# Tuning a nanobody against a VCBS repeat protein

The target is a VCBS repeat-containing protein, or possibly one domain of it, from bdelloid rotifers. The site is a patch of beta strands and neighbouring loops, and the binder is a 119-residue nanobody.

Target sequence: MVAVHLNPGNNTFNAETLYSTGSDPRSIAVVDVNGDNKPDIVVANTGSNNVGIFLNTGTGTFSAQTTYPVGSDPYSVAVVDVNSDNKPDIIVANLSDNTVGVLLHC

Starting nanobody: QVKLQESGGGLVQPGESLTLSCAVSVRLDHGILPGWYRQAPGKQREMVASINDNGEALYLDSVKGRFTVSRDNTKNTVKLQMNSLKPEDTAIYYCNALRLSSNHLYQYWGQGTQVTVSS

A model of the two together, with the target as the first chain:
């Protein structure tokens, strides 16, 4: 895959920058997973049966993903405070397992 | 390719409001994550707001309660309502989108719109 050049200076208009995901990514959400008040990205990698987390570097770019295994065919991720502790949780719906899990308690 | 075009910037006095709008060239679906960043003179670009497909939003702490991000998936637009503006909100505001396609996460930027809050 050909990557589009990221231009970090005052000339910020770029056609695209790309980051590798797992197979067949279907869903994306934003959450602060490590408490640093920077938006991190969560992706459901349906074909790889995992969730990828891309940490924000602080300047509008992201690290390479760290993957976390989940059930089969994750097709949706959402950010919800399921236990009302004012900390968001990542919810994953797994299509083939017909299950919903809490992946990360932020 | 995704094209992003901002509008609505301008010069205002402290305490006033502005609404920024971003036209997105593709349909806003669950595989795309829109948001707003800003860059003040002499500072690094920082996230201002981002909004999930279910309407949940993440905000920079200093704008919480004053700014509201929304997305209109039928009009392919993302808006940032900025209330109670302060001089420290002066910056170029950029529309941003992350899009899933073909085993990749693509990131796109608009050209930016200037917001100036007089001191």
């Amino acid at each position: 895959m050909v990557a589009v050049h990221l231009n970090p200076g005052n000339n910020t208009f770029n056609a695209e920058t790309l980051y590798s995901t797992g197979s067949d990514p279907r869903s994306i959400a934003v959450v602060d997973v490590n408490g640093d008040n920077k938006p991190d990205i969560v992706v459901a990698n349906t074909g790889s049966n995992n969730v990828g987390i891309f940490l924000n570097t602080g300047t509008g770019t992201f690290s390479a993903q760290t993957t976390y295994p989940v059930g089969s065919d994750p097709y949706s991720v959402a950010v919800v405070d399921v236990n009302s502790d004012n900390k968001p949780d990542i919810i994953v719906a797994n299509l083939s397992d017909n299950t919903v899990g809490v992946l990360l308690h932020c | 390719q995704v094209k992003l075009q901002e509008s609505g910037g301008g010069l205002v006095q402290p305490g006033e409001s502005l609404t920024l709008s971003c036209a997105v060239s593709v349909r806003l679906d669950h595989g795309i994550l829109p948001g707003w960043y800003r860059q003040a003179p002499g500072k690094q670009r920082e996230m201002v707001a981002s909004i999930n497909d279910n309407g949940e939003a993440l905000y920079l702490d200093s704008v919480k309660g004053r700014f509201t991000v929304s997305r209109d998936n039928t009009k392919n637009t993302v808006k940032l309502q900025m209330n109670s503006l302060k001089p420290e909100d002066t910056a170029i505001y950029y529309c941003n989108a992350l899009r899933l396609s073909s085993n990749h996460l693509y990131q796109y930027w608009g050209q930016g719109t200037q917001v100036t809050v007089s001191s």

In the starting model, the nanobody's third binding loop, CDR3, runs along target residues 16 to 21, while CDR1 and CDR2 sit near target V30. Numbering is sequential along each chain, with no antibody scheme, and residues belong to the nanobody unless marked as the target's.

Every structure and result here is a computer prediction, not a lab measurement. Each mutant is compared with the parent sequence, the best design up to that point.

## 1. S50T/L100Q

Does the S50T/L100Q mutant hold on to the target more tightly?

Result: Seemingly not; its predicted grip loosens.

In the parent sequence, S50 in CDR2 rests on target V30, and L100 in CDR3 nestles among target P25, R26, S27, I28 and V43. The mutant cannot be placed reliably. Polar glutamine may suit that partly greasy patch poorly, though S50T could also contribute.

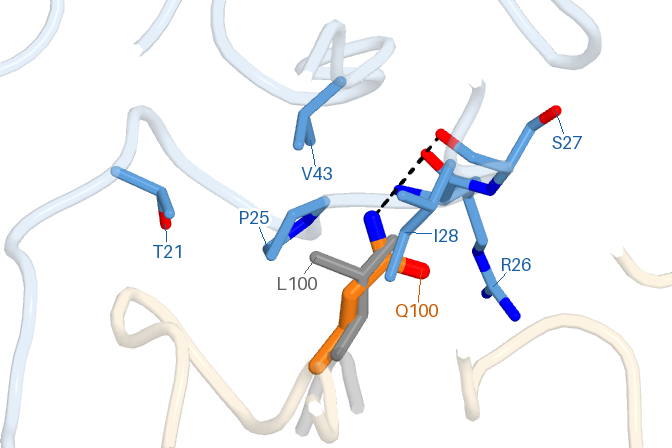
L100Q near target P25, I28 and V43, with the old side chain gray, the new one orange and target residues blue. Here and below, any dashes link polar atoms that lie close in one sampled model; the text goes by what most predictions agree on, which may be fewer bonds.

## 2. G31N/N52G

Is the interaction likely to be reinforced by G31N/N52G?

Result: No, it is predicted to be left about as is.

N52 in CDR2 touches target A29 and hydrogen-bonds to the backbone of target V30. Glycine gives up both, which suggests they are dispensable. Position 31 in CDR1 only grazes the target either way. Neither swap is kept.

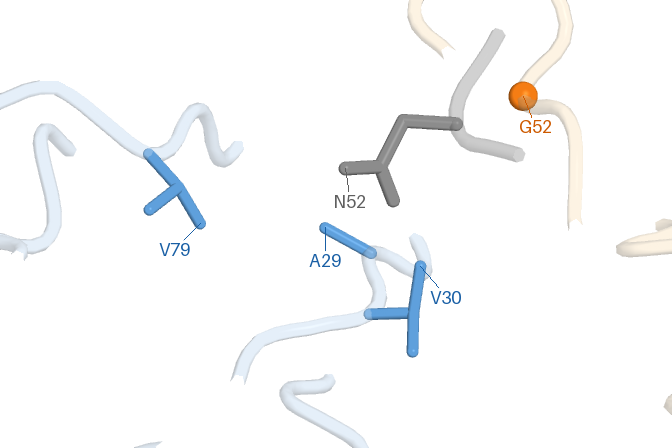
N52G beside target A29, V30 and V79.

## 3. L33G/H104R/L105N/Y108N

In which direction does L33G/H104R/L105N/Y108N push binding?

Result: Downward, in the prediction.

L33 in CDR1 covers target I28 and V30. In CDR3, H104 meets target L18, L105 meets target Y19 and F54, and Y108 hydrogen-bonds to target E16. No dependable complex emerges, perhaps because so much nonpolar surface disappears at once.

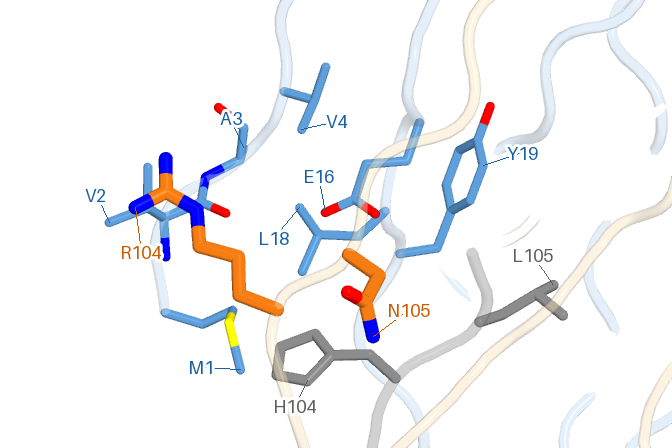
L105N and H104R overlaid on the parent pose, near target E16, L18 and Y19.

## 4. L98Y/L100Q/Y106M/Y108R

Suppose someone swaps in L98Y/L100Q/Y106M/Y108R. Is that an upgrade?

Result: No, a predicted downgrade.

L98 in CDR3 sits against hydrophobic target I28, I41 and F62, where tyrosine may be too bulky. The aromatic rings of Y106 and Y108, both touching target E16, also go, and position 100 turns polar. The mutant's placement is too uncertain to single out a cause.

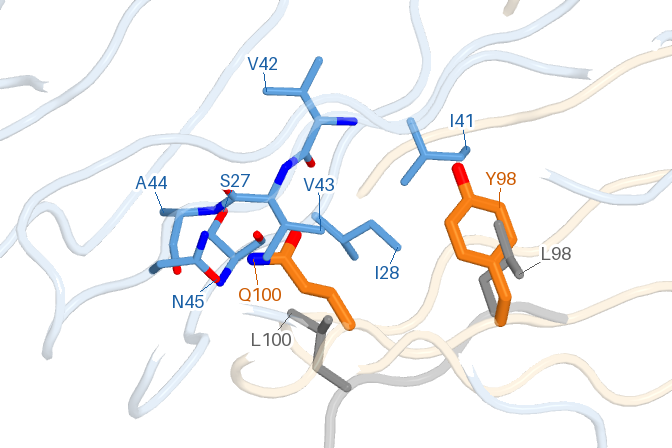
L100Q and L98Y overlaid on the parent pose, near target I28, I41 and V43.

## 5. L58R/H104Y

If we introduce L58R/H104Y, does binding go down?

Result: No, predicted binding goes up sharply.

In CDR2, L58 touches target V30, V31 and P39; arginine instead lies against target V30 and V79 and hydrogen-bonds to the backbone of target V30. Y104 keeps histidine's contacts with target L18 and T21 and also reaches target S20. S50 and N52 lose their contacts.

The new hydrogen bond, the broader ring or both may explain the gain. This mutant becomes the parent sequence.

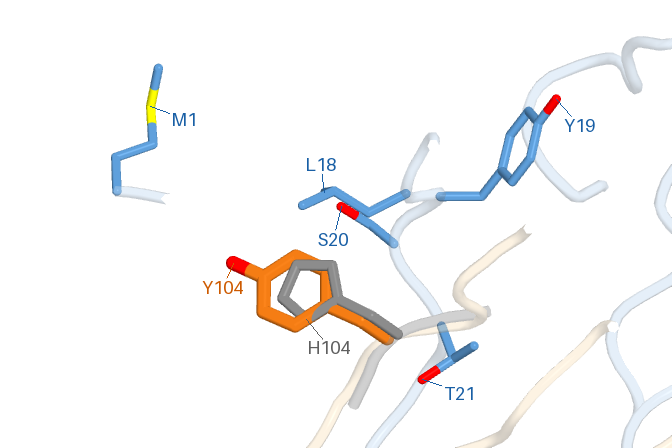
H104Y beside target L18, S20 and T21.

## 6. S102I/Y104M

Is complex formation favoured or disfavoured by S102I/Y104M?

Result: Disfavoured, as modelled.

I102 in CDR3 gains a backbone hydrogen bond with target D24, but N103 loses its own bond to that residue. M104 still touches target L18 and trades target S20 for target M1. A flat ring may cover this strand better than a flexible chain.

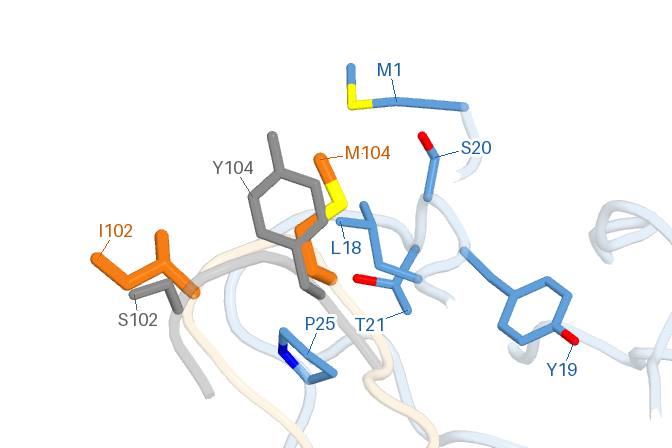
Y104M and S102I near target M1, L18, S20 and P25.

## 7. L100G/L105W

Does the L100G/L105W mutant hold on more tightly?

Result: Seemingly not; its predicted grip loosens greatly.

Glycine removes the side chain that meets target P25, I28 and V43, while tryptophan brings a much larger one to target Y19 and F54. The model finds no convincing arrangement, possibly because one swap leaves a gap and the other crowds its neighbours.

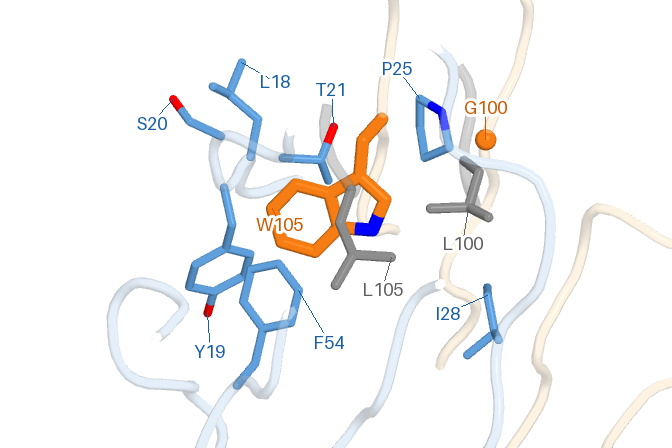
L105W and L100G overlaid on the parent pose, near target Y19, P25, I28 and F54.

## 8. R58I/L100R/N103L/Y108R

Is the interaction likely to be reinforced by R58I/L100R/N103L/Y108R?

Result: No, it is predicted to be badly undermined.

R58 and N103 hydrogen-bond to the backbone of target V30 and D24, respectively, which isoleucine and leucine side chains cannot do. Arginines replace L100, beside the positively charged target R26, and Y108, at target E16. Lost bonds and repulsion are plausible causes, but there is no reliable structure to check.

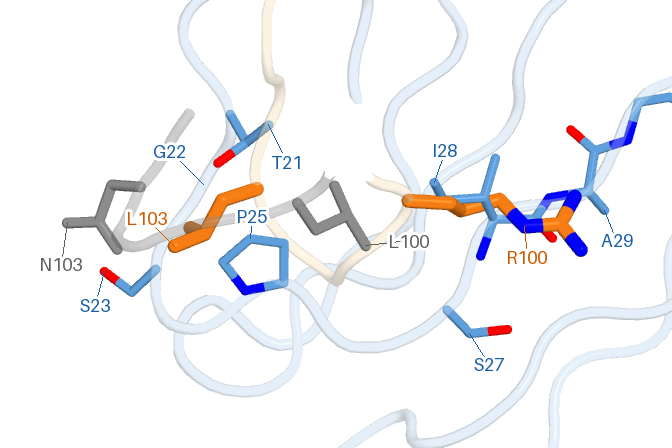
L100R and N103L overlaid on the parent pose, near target T21, S23, P25 and I28.

## 9. L33E/L98F/L100R/Y108S

In which direction does L33E/L98F/L100R/Y108S push binding?

Result: Steeply downward, by prediction.

L33 and L100 both touch target I28, and both become charged. Position 98 grows beside target I41 and F62, and position 108 loses its ring at target E16. The complex is left unresolved; burying charges against hydrocarbon may be part of the cost.

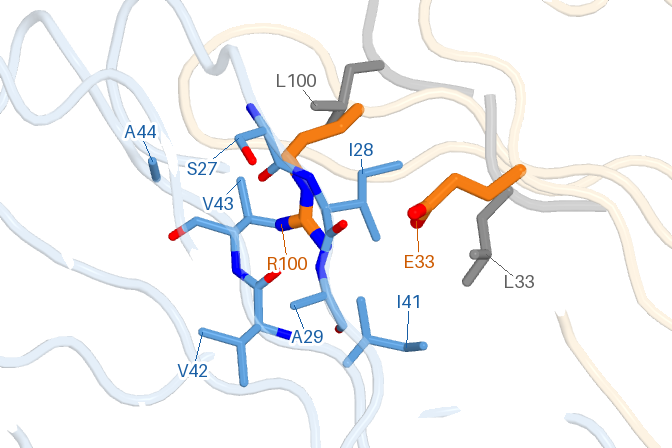
L100R and L33E overlaid on the parent pose, near target I28, I41 and V43.

## 10. L98V/L100E/L105M/Q107H

Would swapping in L98V/L100E/L105M/Q107H be an upgrade?

Result: No, a computed downgrade.

The nanobody docks differently. V98 and E100 have no lasting contacts, and H107 loses glutamine's bonds to target T17, Y19 and G60. M105 leaves target Y19 for target L104 and C106, at the chain's end. Together, these swaps appear to dislodge CDR3 from its strand.

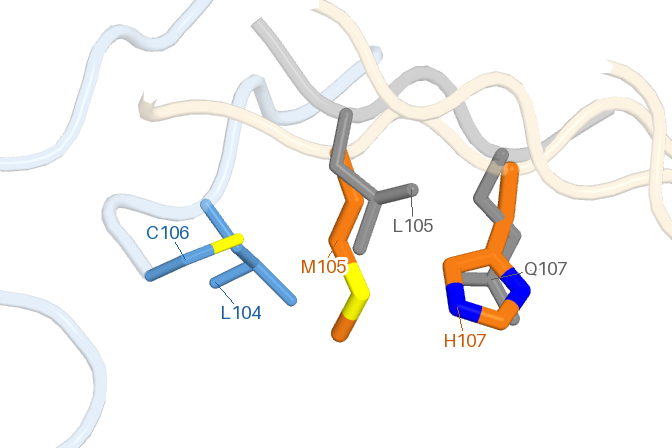
L105M and Q107H near target L104 and C106, with the old binder overlaid on the new pose.

## 11. L33E/R58K/L98F/Y106W

If we introduce L33E/R58K/L98F/Y106W, does binding go down?

Result: Yes, predicted binding drops a long way.

An acid replaces the leucine on target I28 and V30, and lysine replaces the arginine bonded to target V30. Larger side chains arrive at 98, by target I41 and F62, and at 106, by target E16 and L18. With the pose in doubt, misplaced charge and crowding remain guesses.

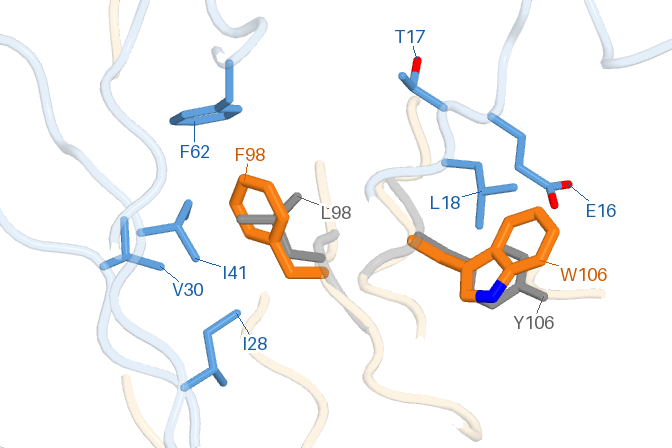
L98F and Y106W near target E16, L18, I41 and F62.

## 12. H30Y/Q107L

Is complex formation favoured or disfavoured by H30Y/Q107L?

Result: Strongly disfavoured in the prediction.

H30 in CDR1 only brushes target R26. Q107 pairs with the backbone of target T17 and also hydrogen-bonds to target Y19 and G60. Leucine has no polar side chain to offer, making it the likelier cause, although the swaps are not separated and no trustworthy pose emerges.

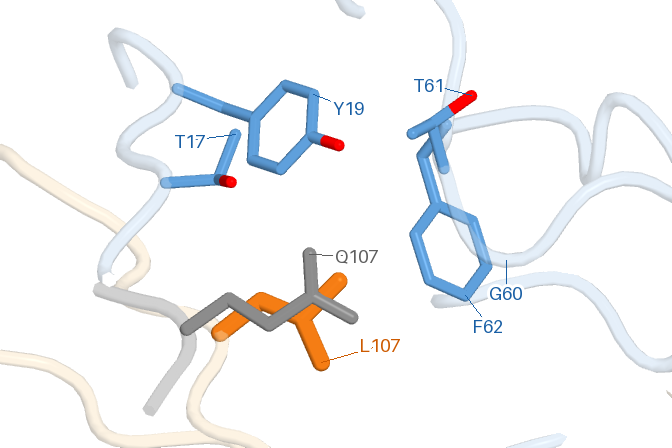
Q107L among target T17, Y19, G60 and F62.

## 13. G31F/N52E/S102G/N103D

Does the G31F/N52E/S102G/N103D mutant hold on more tightly?

Result: Seemingly yes; its predicted grip tightens.

D103 keeps asparagine's hydrogen bonds to target T21 and D24 and adds contact with target S23. E52 reaches target V30, while G102 only skims the surface and F31 makes no lasting contact.

Elsewhere, I32 takes over target I28 from L33, which gains target P39, and framework Y37 meets target T59. R58 stops packing against target V30, and L100 leaves target R26. The gain may reflect this broad resettling, so no single swap gets credit. All four join the parent sequence.

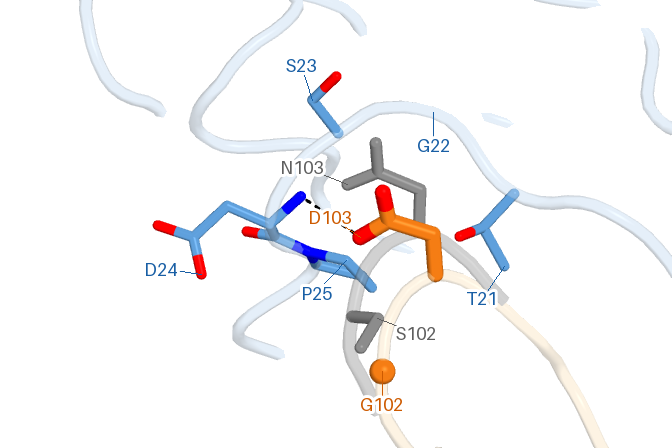
N103D and S102G beside the target loop from T21 to P25.

## 14. L33W/Y59I/L98I/Y108W

Is the interaction likely to be reinforced by L33W/Y59I/L98I/Y108W?

Result: No, it is expected to be severely undermined.

W33 adds target F62 to its contacts, I98 still meets target I41 and F62, and W108 gains a hydrogen bond to target E16. Position 59 stays unengaged, and framework Q111 loses target F13. These contacts do not explain so large a drop.

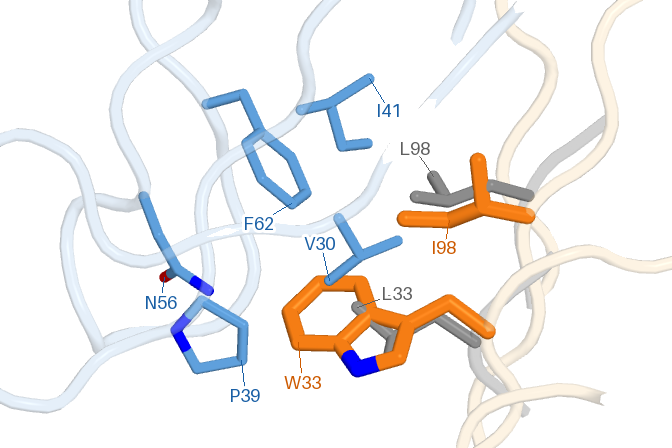
L33W and L98I near target V30, P39, I41 and F62.

## 15. L98V/D103S/L105S/Y106K

In which direction does L98V/D103S/L105S/Y106K push binding?

Result: Far downward, as computed.

L98 and L105 together cover target I41, F54 and F62, and both shrink. So does D103 at target S23, while lysine replaces the ring over target E16 and L18. The model cannot settle on a complex, plausibly for lack of hydrophobic contact.

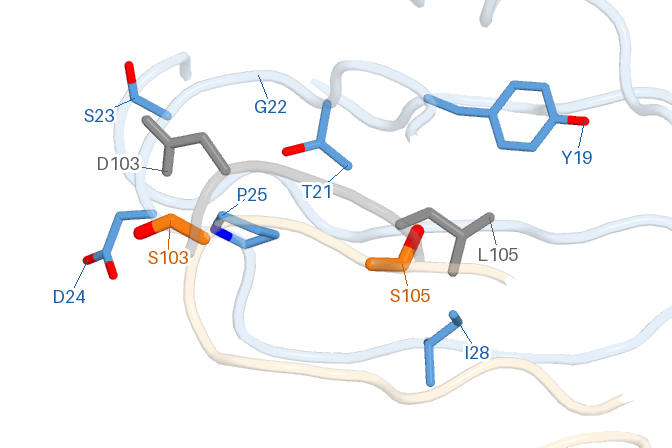
L105S and D103S overlaid on the parent pose, near target Y19, T21 and S23.

## 16. D103G/Y106K

Suppose someone swaps in D103G/Y106K. Is that an upgrade?

Result: No, a large predicted downgrade.

G103 keeps the backbone bonds to target T21 but loses target S23 and D24. K106 touches target L18 but no longer target E16, despite their opposite charges, and L98 loses target I41. Backbone pairing seems to need support from the side chains.

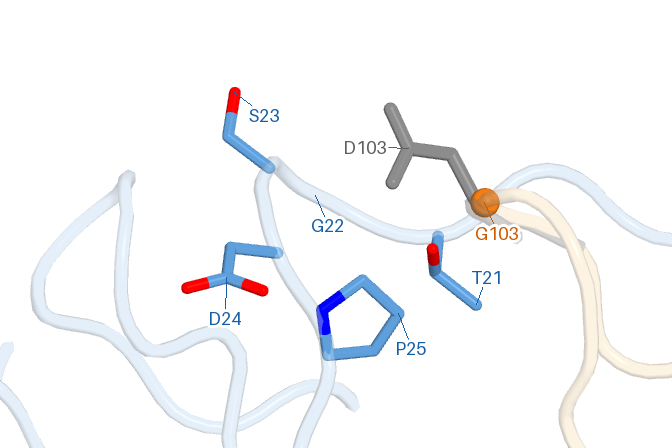
D103G beside target T21, S23 and D24.

## 17. D103R/L105P/Y106R/Y108F

If we introduce D103R/L105P/Y106R/Y108F, does binding go down?

Result: Yes, modelled binding drops sharply.

L105 pairs with the backbone of target Y19, and proline, lacking an amide hydrogen, may disrupt that pairing. Arginines replace D103 at target S23 and Y106 at target L18, while position 108 loses its hydroxyl near target E16. No credible pose is available to separate these effects.

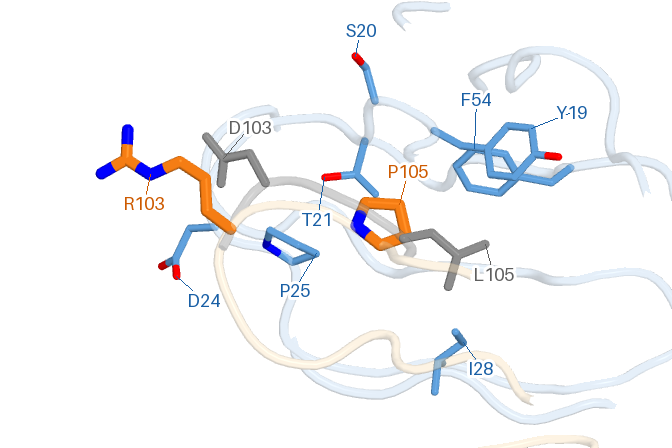
L105P and D103R overlaid on the parent pose, near target Y19, T21, D24 and F54.

## 18. Y59K/D103E/Y104H/L105M

Is complex formation favoured or disfavoured by Y59K/D103E/Y104H/L105M?

Result: Heavily disfavoured, according to the prediction.

The longer E103 loses the hydrogen bond to target D24, and H104 loses target S20. M105 keeps its backbone pairing and adds side-chain contact with target Y19 and F62, while K59 grazes target N37. The losses at 103 and 104 may outweigh those additions.

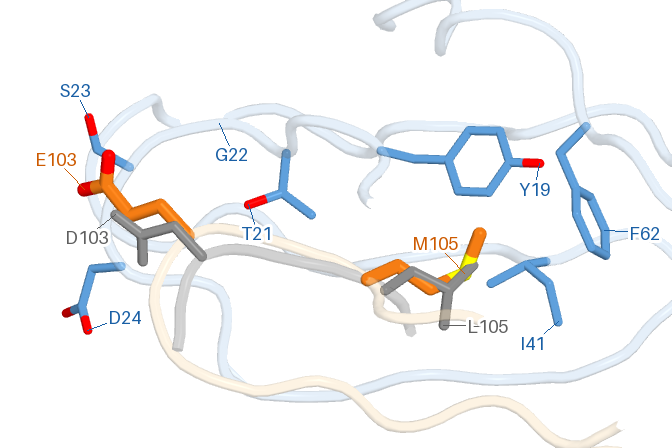
L105M and D103E near target Y19, S23, D24 and F62.

## What this target wants

The best design is mutant 13, which carries G31F/N52E/L58R/S102G/N103D/H104Y relative to the start. It is predicted to bind far better than the starting nanobody, with moderate confidence in its interface.

Final sequence: QVKLQESGGGLVQPGESLTLSCAVSVRLDHFILPGWYRQAPGKQREMVASIEDNGEARYLDSVKGRFTVSRDNTKNTVKLQMNSLKPEDTAIYYCNALRLSGDYLYQYWGQGTQVTVSS

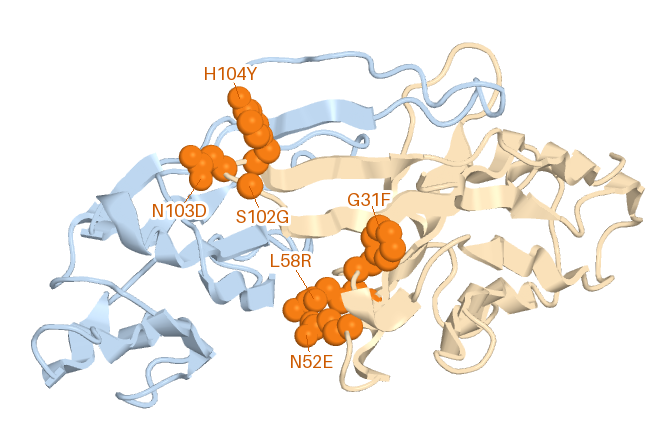
The final complex, with the target pale blue, the binder pale orange and side chains that differ from the start as orange spheres.

The predictions favour a CDR3 that lies along the target like an extra strand, with positions 103, 105 and 107 pairing with the backbone of target T21, Y19 and T17. They favour a short polar side chain at 103, aspartate in the best design, and a hydrogen-bonding glutamine at 107. Tyrosines at 104, 106 and 108 cover target S20, L18 and E16.

They also favour leucines on the hydrophobic surface: L33 at target V30 and P39, L98 at target I41 and F62, L100 at target P25, and L105 at target I41 and F54. There is more room for change at 31, 52 and 58, and arginine at 58 shares the largest predicted gain with tyrosine at 104.

Every mutant combines swaps, so these preferences are inferences. With that caution, the predictions argue against charging, shrinking or enlarging those leucines, replacing the three tyrosines, removing side-chain hydrogen bonds at 103 or 107, or putting proline in the paired strand.